Side-chain edits in a minibinder against ribosomal protein bS6

The target was small ribosomal subunit protein bS6 from Bacillota: MNQYETIFIVDCTLEEEAQKNTVEKLIQQMTDAGCEIDKVDEWGKKKLAYPINYKTDGYFVLVTFKAQPDFISELERLYRITEGIIKGQTIKL

The starting design was a helical minibinder of 78 residues: SNAILNGGVTRRKLRIYQRKAAEFVREFRRRKGKDKEFRKFVRDVVRAMRRALRRRDRKRYKDLFFELIVIFQAGLDR

In silico complex, binder last:
């Protein structure tokens, strides 16, 4: 298993409960896939320096985790298909 | 401890962020970015990251690094 950091931006125009559910669902999908979650850092609402999909703000979450390398493409897919996630990016540590 | 003062950014993590930031900037330059405002954004963030290093503000550097990689990729996809 390798160690990673992933940052994702939740749509903060959603109701607060929907934002929370989006984060919790993603974390559950990661643990269900065998990831070991080391830390979840909720950075909170931040202004985007450059608009993404006409959004000017977002709720930033940074997750530090361990996973098999072949899970990273699945995480990128989850970012593309998960409606409440504006964007996400992953780096290997 | 130093880790608490540095926002949890070890020297090892800082070096990783620096290498990856350099890779992203090189890829941006290779692709020549299509949007003048986006290109200015990237340059402004890189300048802020250099300032954070001079001030030994690792937490600020980390914050800027993650902002760079998320927004930079979104800009390249346009």
């Amino acid at each position: 298993m390798n160690q990673y950091e992933t940052i994702f931006i939740v749509d903060c125009t959603l109701e607060e409960e929907a934002q929370k559910n989006t984060v919790e669902k993603l974390i559950q999908q990661m643990t269900d896939a065998g990831c070991e979650i080391d830390k979840v850092d909720e950075w909170g609402k931040k202004k985007l320096a450059y608009p993404i999909n006409y959004k000017t703000d977002g709720y930033f979450v940074l997750v530090t985790f361990k996973a098999q390398p072949d899970f990273i493409s699945e995480l990128e897919r989850l970012y593309r298909i998960t409606e409440g996630i504006i964007k996400g990016q992953t780096i290997k540590l | 401890s130093n880790a608490i003062l540095n926002g949890g950014v070890t020297r090892r993590k800082l070096r990783i962020y620096q290498r990856k930031a350099a890779e992203f900037v090189r890829e941006f330059r290779r692709r020549k970015g299509k949007d003048k405002e986006f290109r200015k954004f990237v340059r402004d963030v890189v300048r802020a990251m250099r300032r954070a290093l001079r001030r030994r503000d690792r937490k600020r550097y980390k914050d800027l690094f993650f902002e760079l990689i998320v927004i930079f990729q979104a800009g390249l996809d346009r």

The site lay on the target's β-sheet, where I7, I9, W43, F60, L62 and I91 formed a nonpolar surface among the polar side chains of E5, K46, K87 and Q89. A target loop running from L48 through N53 adjoined it. The binder laid helix 4 across the sheet, with helix 2 near the target's C-terminus and helix 3 beside the loop. Every structure described here, and every gain, loss or tie, was computed rather than measured. Each round edited the best binder so far, called the template.

Round 1 made the edit V45Y in helix 3, where the valine had no stable contact with the target. The variant outperformed the starting design in silico and became the template. The tyrosine reached target A49, while binder F41 gained contact with target Y50 and binder V70 with target G88. The longer side chain probably closed a gap between helix 3 and the loop.

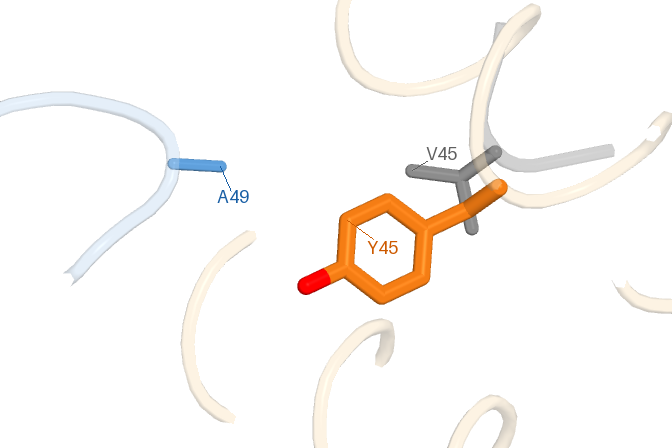
V45Y beside target A49, with the old side chain in gray, the new one in orange and target residues in blue. The close-ups each come from a single predicted structure, whose polar contacts are dashed; the discussion ignores those that don't recur across predictions.

Round 2 introduced K20F in helix 2, replacing a lysine that rested against target I91. The edit was computed to be strongly unfavorable. Phenylalanine touched the same isoleucine, so the contacts did not explain the loss. A flexible, charged side chain may have suited this position better than a rigid ring.

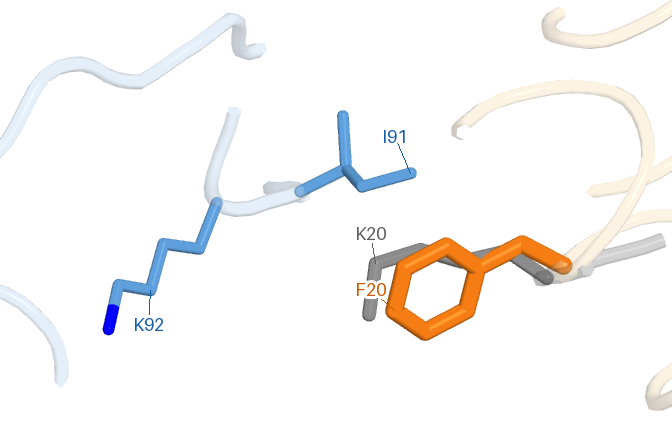
K20F with target I91 and K92.

Round 3 combined F66L and R78Q. The phenylalanine, in helix 4, had touched target E5, I7, W43, L62 and I91, and the terminal arginine had donated a hydrogen bond to the backbone of target P51. The pair was superior by the score, and both edits entered the template. Leucine kept target I7, W43 and L62, whereas the glutamine had no lasting partner. Binder Y17 gained packing against target E5 and L93, and binder V70 against target F60, although the salt bridge from binder D77 to target K87 disappeared. A smaller residue at 66 may have let its neighbors settle closer, but neither edit was tested alone.

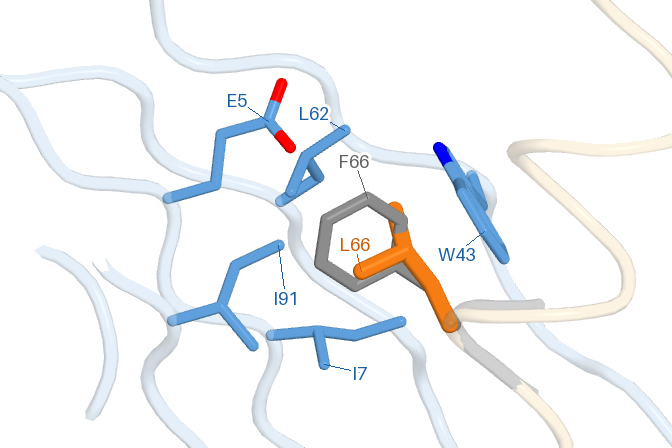
F66L with target E5, I7, W43, L62 and I91.

Round 4 tested V70Q in helix 4, at a valine surrounded by target I7, I9, F60, K87, G88 and Q89. The variant underperformed severely in silico, and no reliable binding pose was predicted. The likely cost was burying a polar amide among largely nonpolar groups that could not replace its hydrogen bonds to water.

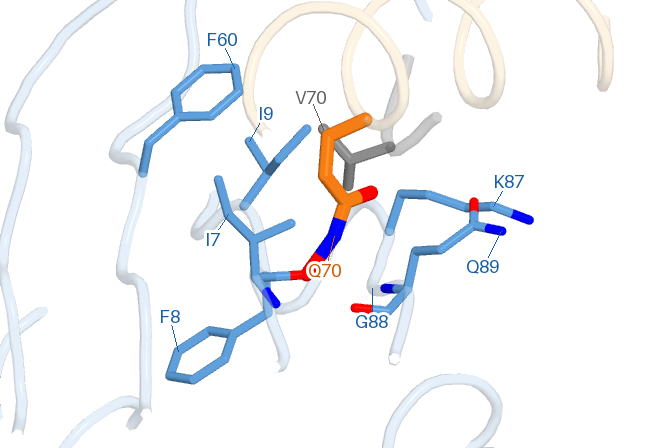
V70Q with target I7, I9, F60, K87, G88 and Q89.

In round 5, D63W replaced a helix 4 aspartate that lay against target W43. The edit was computed to be about neutral and was not kept. Tryptophan spread over target I7, D41, W43 and L62, but binder Y45 lost target A49 and binder F65 lost target I91. Gains in one place seemed to be offset elsewhere.

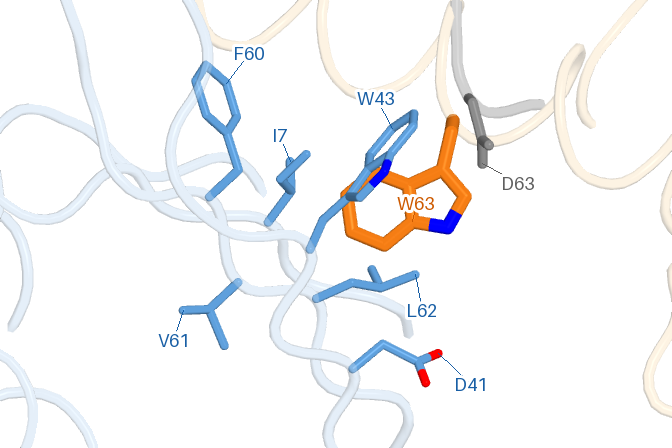
D63W with target I7, D41, W43 and L62.

Round 6 paired Y17L with K20R in helix 2. The tyrosine had formed a hydrogen bond to target E5 and packed against E5, I91 and L93, while the lysine also touched target I91. This variant was far inferior by the score and could not be placed on the target with confidence. Losing the ring and its hydroxyl was a plausible cause, though the arginine could have contributed.

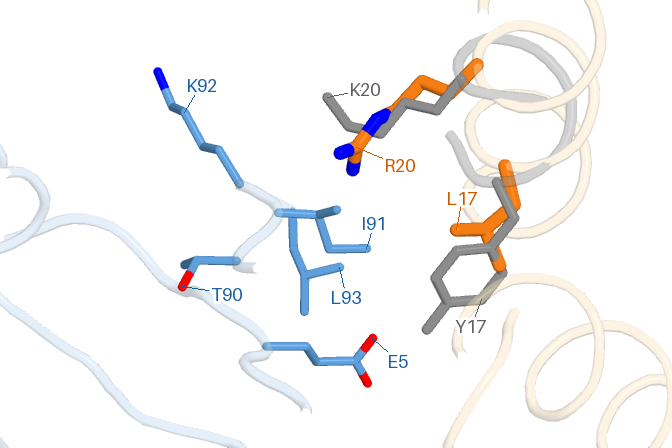
Y17L and K20R laid onto the template's pose, with target E5, I91, K92 and L93.

Round 7 made L66P, at the leucine that contacted target I7, W43 and L62. The change was computed to be highly unfavorable, leaving no dependable model of the complex. Proline lacks the backbone NH needed for helical hydrogen bonding, and it probably distorted helix 4 where it crossed the sheet.

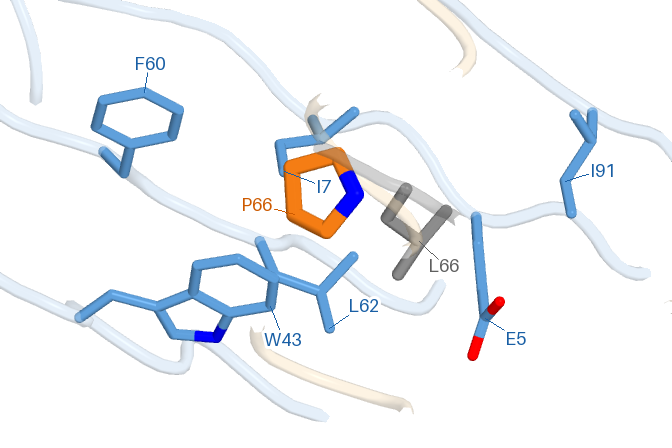
L66P with target I7, W43, L62 and I91.

Round 8 tried I71F in helix 4, where the isoleucine only grazed target I9, L48, A49, Y50, I52 and F60. The variant underperformed the template in silico. The ring packed against all of these except I9, and the residue's backbone formed a hydrogen bond to target Y50. However, binder V70 lost target F60, binder Y45 lost target A49, and binder D35 lost its hydrogen bond to target Y50. The added bulk may have improved local packing at the expense of the surrounding fit.

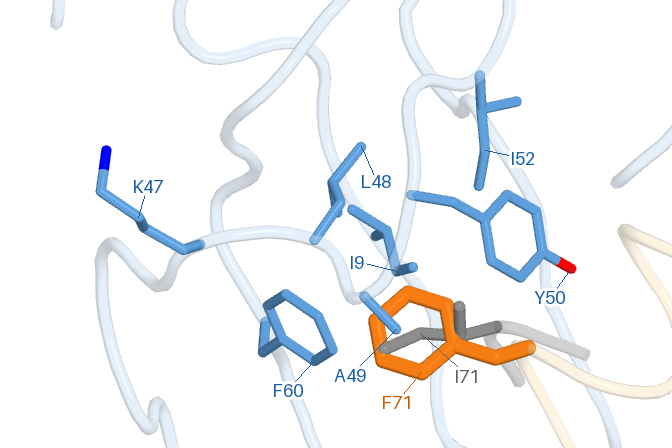
I71F with target L48, A49, Y50, I52 and F60.

Round 9 brought together I16Y in helix 2 and F65D in helix 4, whose original side chains touched target L93 and I91, respectively. By the score, the result was much inferior, and its binding pose was uncertain. A carboxylate beside target I91 may have been costly, or the tyrosine may have crowded target L93. The two effects could not be separated.

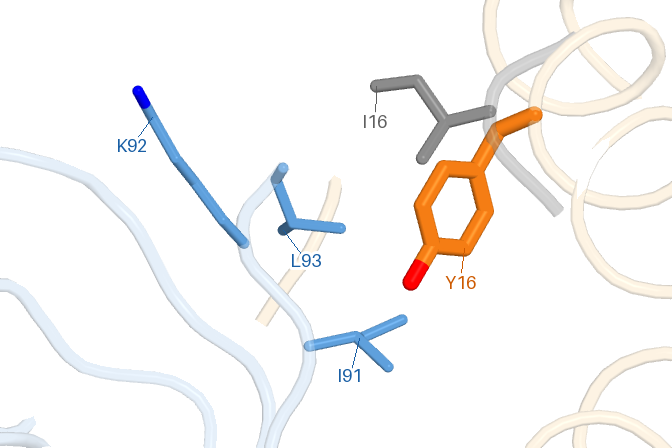
I16Y laid onto the template's pose, with target I91, K92 and L93.

Round 10 applied V70M to the valine nestled among target I7, I9, F60 and the strand from K87 to Q89. In silico, the variant underperformed by a wide margin. Methionine retained only target I7 and F60, and binder L66 lost its contact with target I7. Nonpolar character alone thus appeared insufficient, perhaps because a long, flexible chain fitted this hollow less well than a compact, branched one.

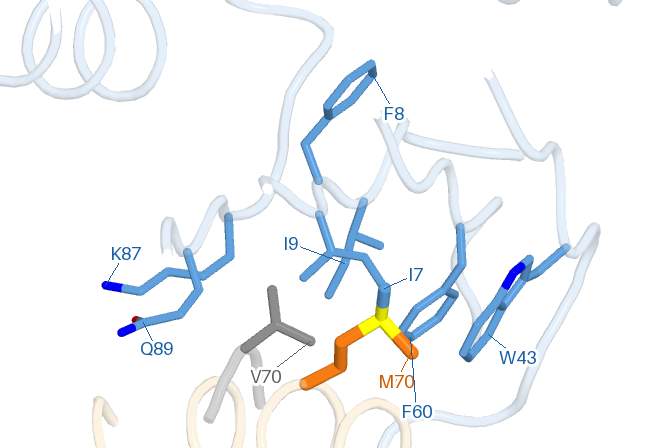
V70M with target I7, I9, F60, K87 and Q89.

Round 11 combined F65Y and I71Y. The phenylalanine had leaned on target I91, and the isoleucine had lightly brushed the target loop, I9 and F60. Together the edits were computed to be unfavorable. Binder Y65 kept target I91, while binder Y71 packed against the loop and F60 of the target and formed hydrogen bonds with A49 and Y50. As in round 8, binder D35 and Y45 lost their loop contacts. That resemblance suggested that a ring at 71 was again too bulky, although F65Y could have shared responsibility.

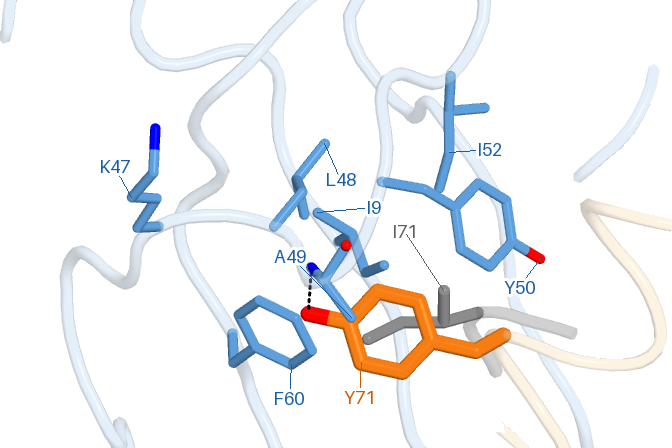
I71Y with target L48, A49, Y50, I52 and F60.

In round 12, E67Y replaced a helix 4 glutamate that touched target W43 and formed a salt bridge with target K46. The variant was comparable by the score, so the template stood. Tyrosine made hydrogen bonds to the backbone of target K47 and A49 and packed against target F60. One set of interactions had apparently been exchanged for another of similar worth.

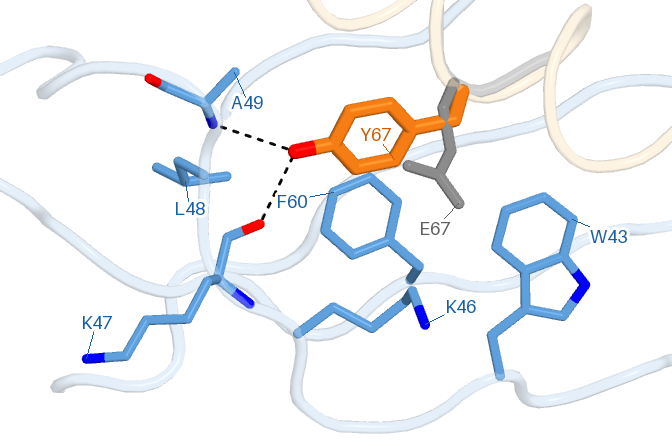
E67Y with target W43, K46, K47, A49 and F60.

Round 13 made D63P, at the aspartate next to target W43. This edit was computed to be very unfavorable. Proline still touched that tryptophan, but binder Y17 lost packing against target E5 and L93, and binder F65 lost target I91. Since the much larger tryptophan had been tolerated at 63, the likely problem was proline's effect on the helix backbone.

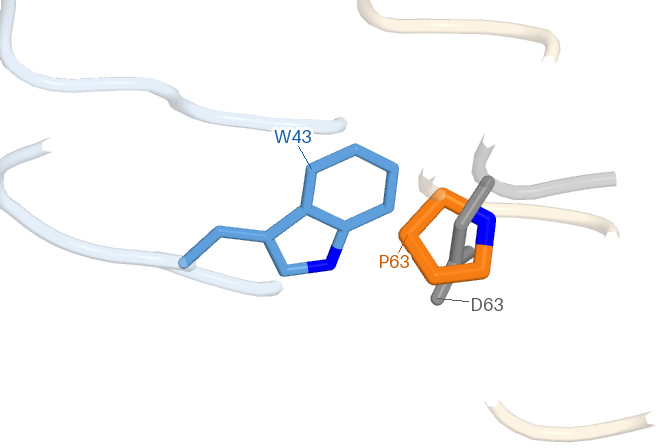
D63P with target W43.

Round 14 tested V70I, again at the valine contacting target I7, I9, F60, K87, G88 and Q89. It performed about as well as the template in silico and was not adopted. Isoleucine preserved most of these contacts, giving up target F60 and adding F8. Like valine, it is nonpolar and branched at the β-carbon, which probably explained why it fitted where glutamine and methionine had not.

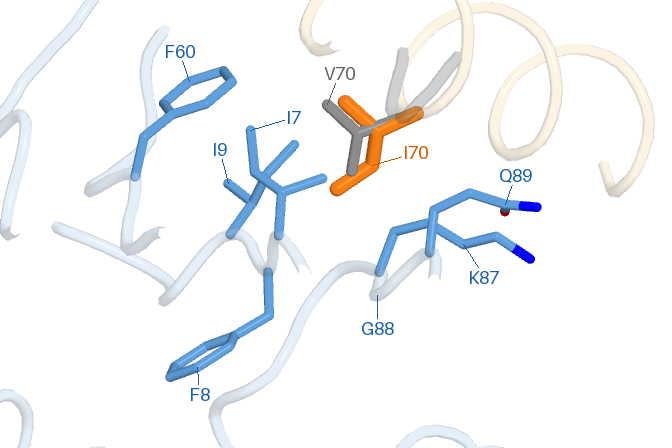
V70I with target I7, F8, I9, F60, K87, G88 and Q89.

Round 15 introduced F38L and Y45W in helix 3, at residues that lay against target Y50 and A49, respectively. The double variant was markedly inferior by the score, with no trustworthy pose. Shrinking one aromatic residue while enlarging the other may have spoiled the match to the loop, but the loss could not be assigned to either edit.

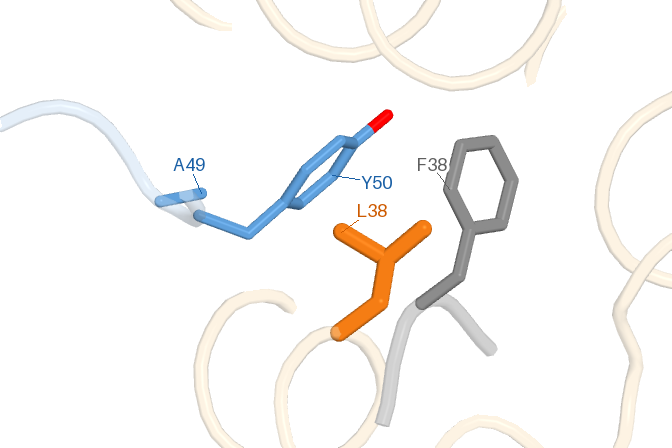
F38L with target A49 and Y50.

In round 16, Y17W replaced the tyrosine that hydrogen-bonded to target E5 and also covered target I91 and L93. The effect was computed to be negligible, and tyrosine stayed. Tryptophan lost the glutamate but kept both nonpolar contacts, and binder K20 gained a hydrogen bond to the backbone of target K92. Taken with round 6, this suggested that a broad aromatic face mattered more here than the hydroxyl.

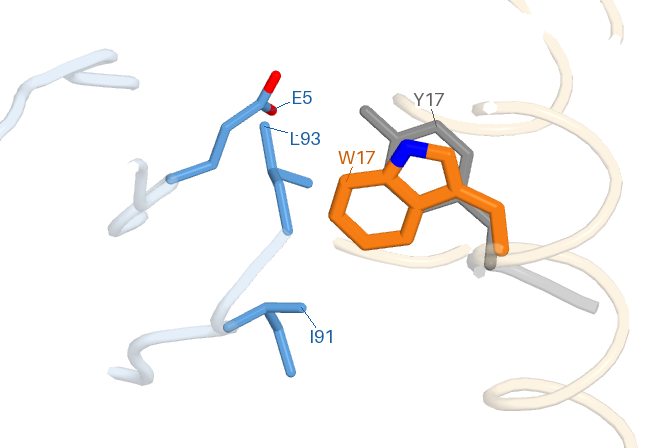
Y17W with target E5, I91 and L93.

Round 17 made V70E, at the valine seated on target I7, I9, F60 and the K87 to Q89 strand. The variant greatly underperformed in silico and yielded no convincing complex. Although target K87 was nearby, any attraction to it probably could not repay the cost of stripping water from a carboxylate.

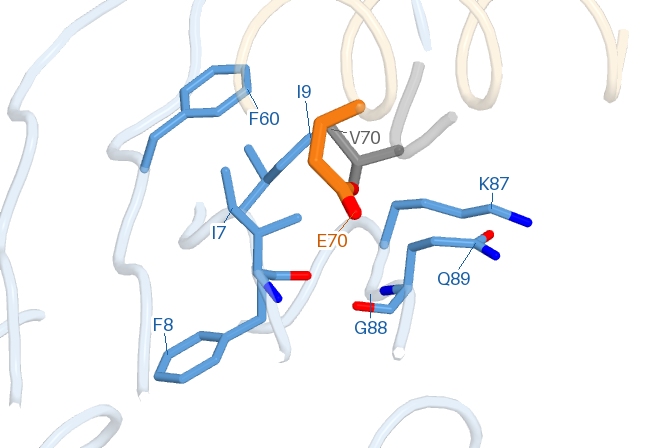
V70E with target I7, I9, F60, K87, G88 and Q89.

Round 18 tested F72G in helix 4, where the phenylalanine rested against target Y50. The edit was computed to be favorable and was carried into the template. Glycine made no persistent target contact, but binder F41 now packed against target Y50, and binder I71 against target L48 and Y50. Glycine usually destabilizes a helix, so the gain presumably came from clearing room for other side chains to meet the loop.

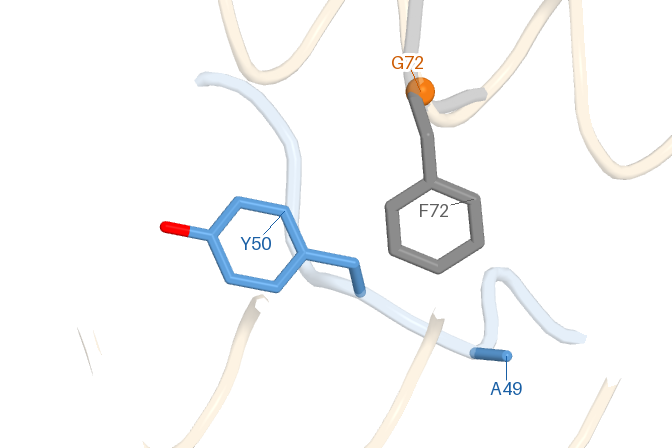
F72G with target A49 and Y50.

Round 19 made F38M in helix 3, at another phenylalanine touching target Y50. The score put the variant level with the template, and the edit was not retained. Methionine kept that contact, and the backbones of binder I71 and G75 gained hydrogen bonds to target Y50, while binder Y45 lost target A49. A ring did not appear essential at 38.

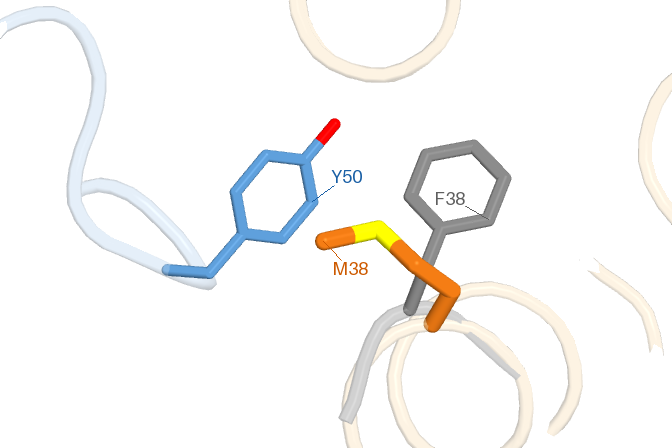
F38M with target Y50.

The best design overall was the template from round 18, carrying V45Y, F66L, F72G and R78Q. It was far superior to the starting design by the score, and its interface was predicted with confidence.

Its sequence was: SNAILNGGVTRRKLRIYQRKAAEFVREFRRRKGKDKEFRKFVRDYVRAMRRALRRRDRKRYKDLFLELIVIGQAGLDQ

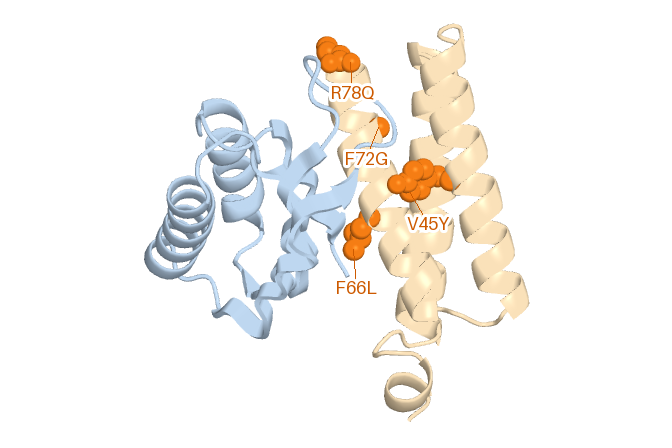
The final complex, with the target in pale blue, the binder in pale orange and the side chains that differ from the start as orange spheres.

Against this target, the predictions favored an unbroken helix 4 presenting moderately sized nonpolar side chains to the sheet. Binder position 70 was especially selective, accepting valine or isoleucine over target I7 and I9 but not methionine, glutamine or glutamate. Leucine at 66, introduced together with Q78, covered target I7, W43 and L62. Binder positions 63 and 67 accommodated large aromatic residues without benefit, whereas proline at 63 or 66 was heavily penalized.

Near target I91 and L93, the predictions favored tyrosine or tryptophan at binder position 17 and lysine over phenylalanine at 20. They also supported keeping binder I16 and F65, though only through paired edits. At the target loop around A49 and Y50, they favored tyrosine over valine at binder position 45, phenylalanine or methionine at 38, isoleucine at 71 and glycine over phenylalanine at 72. Rings at 71 and 72 were best avoided, even though they touched the target, because the modelled interface fared better with less bulk on that part of helix 4.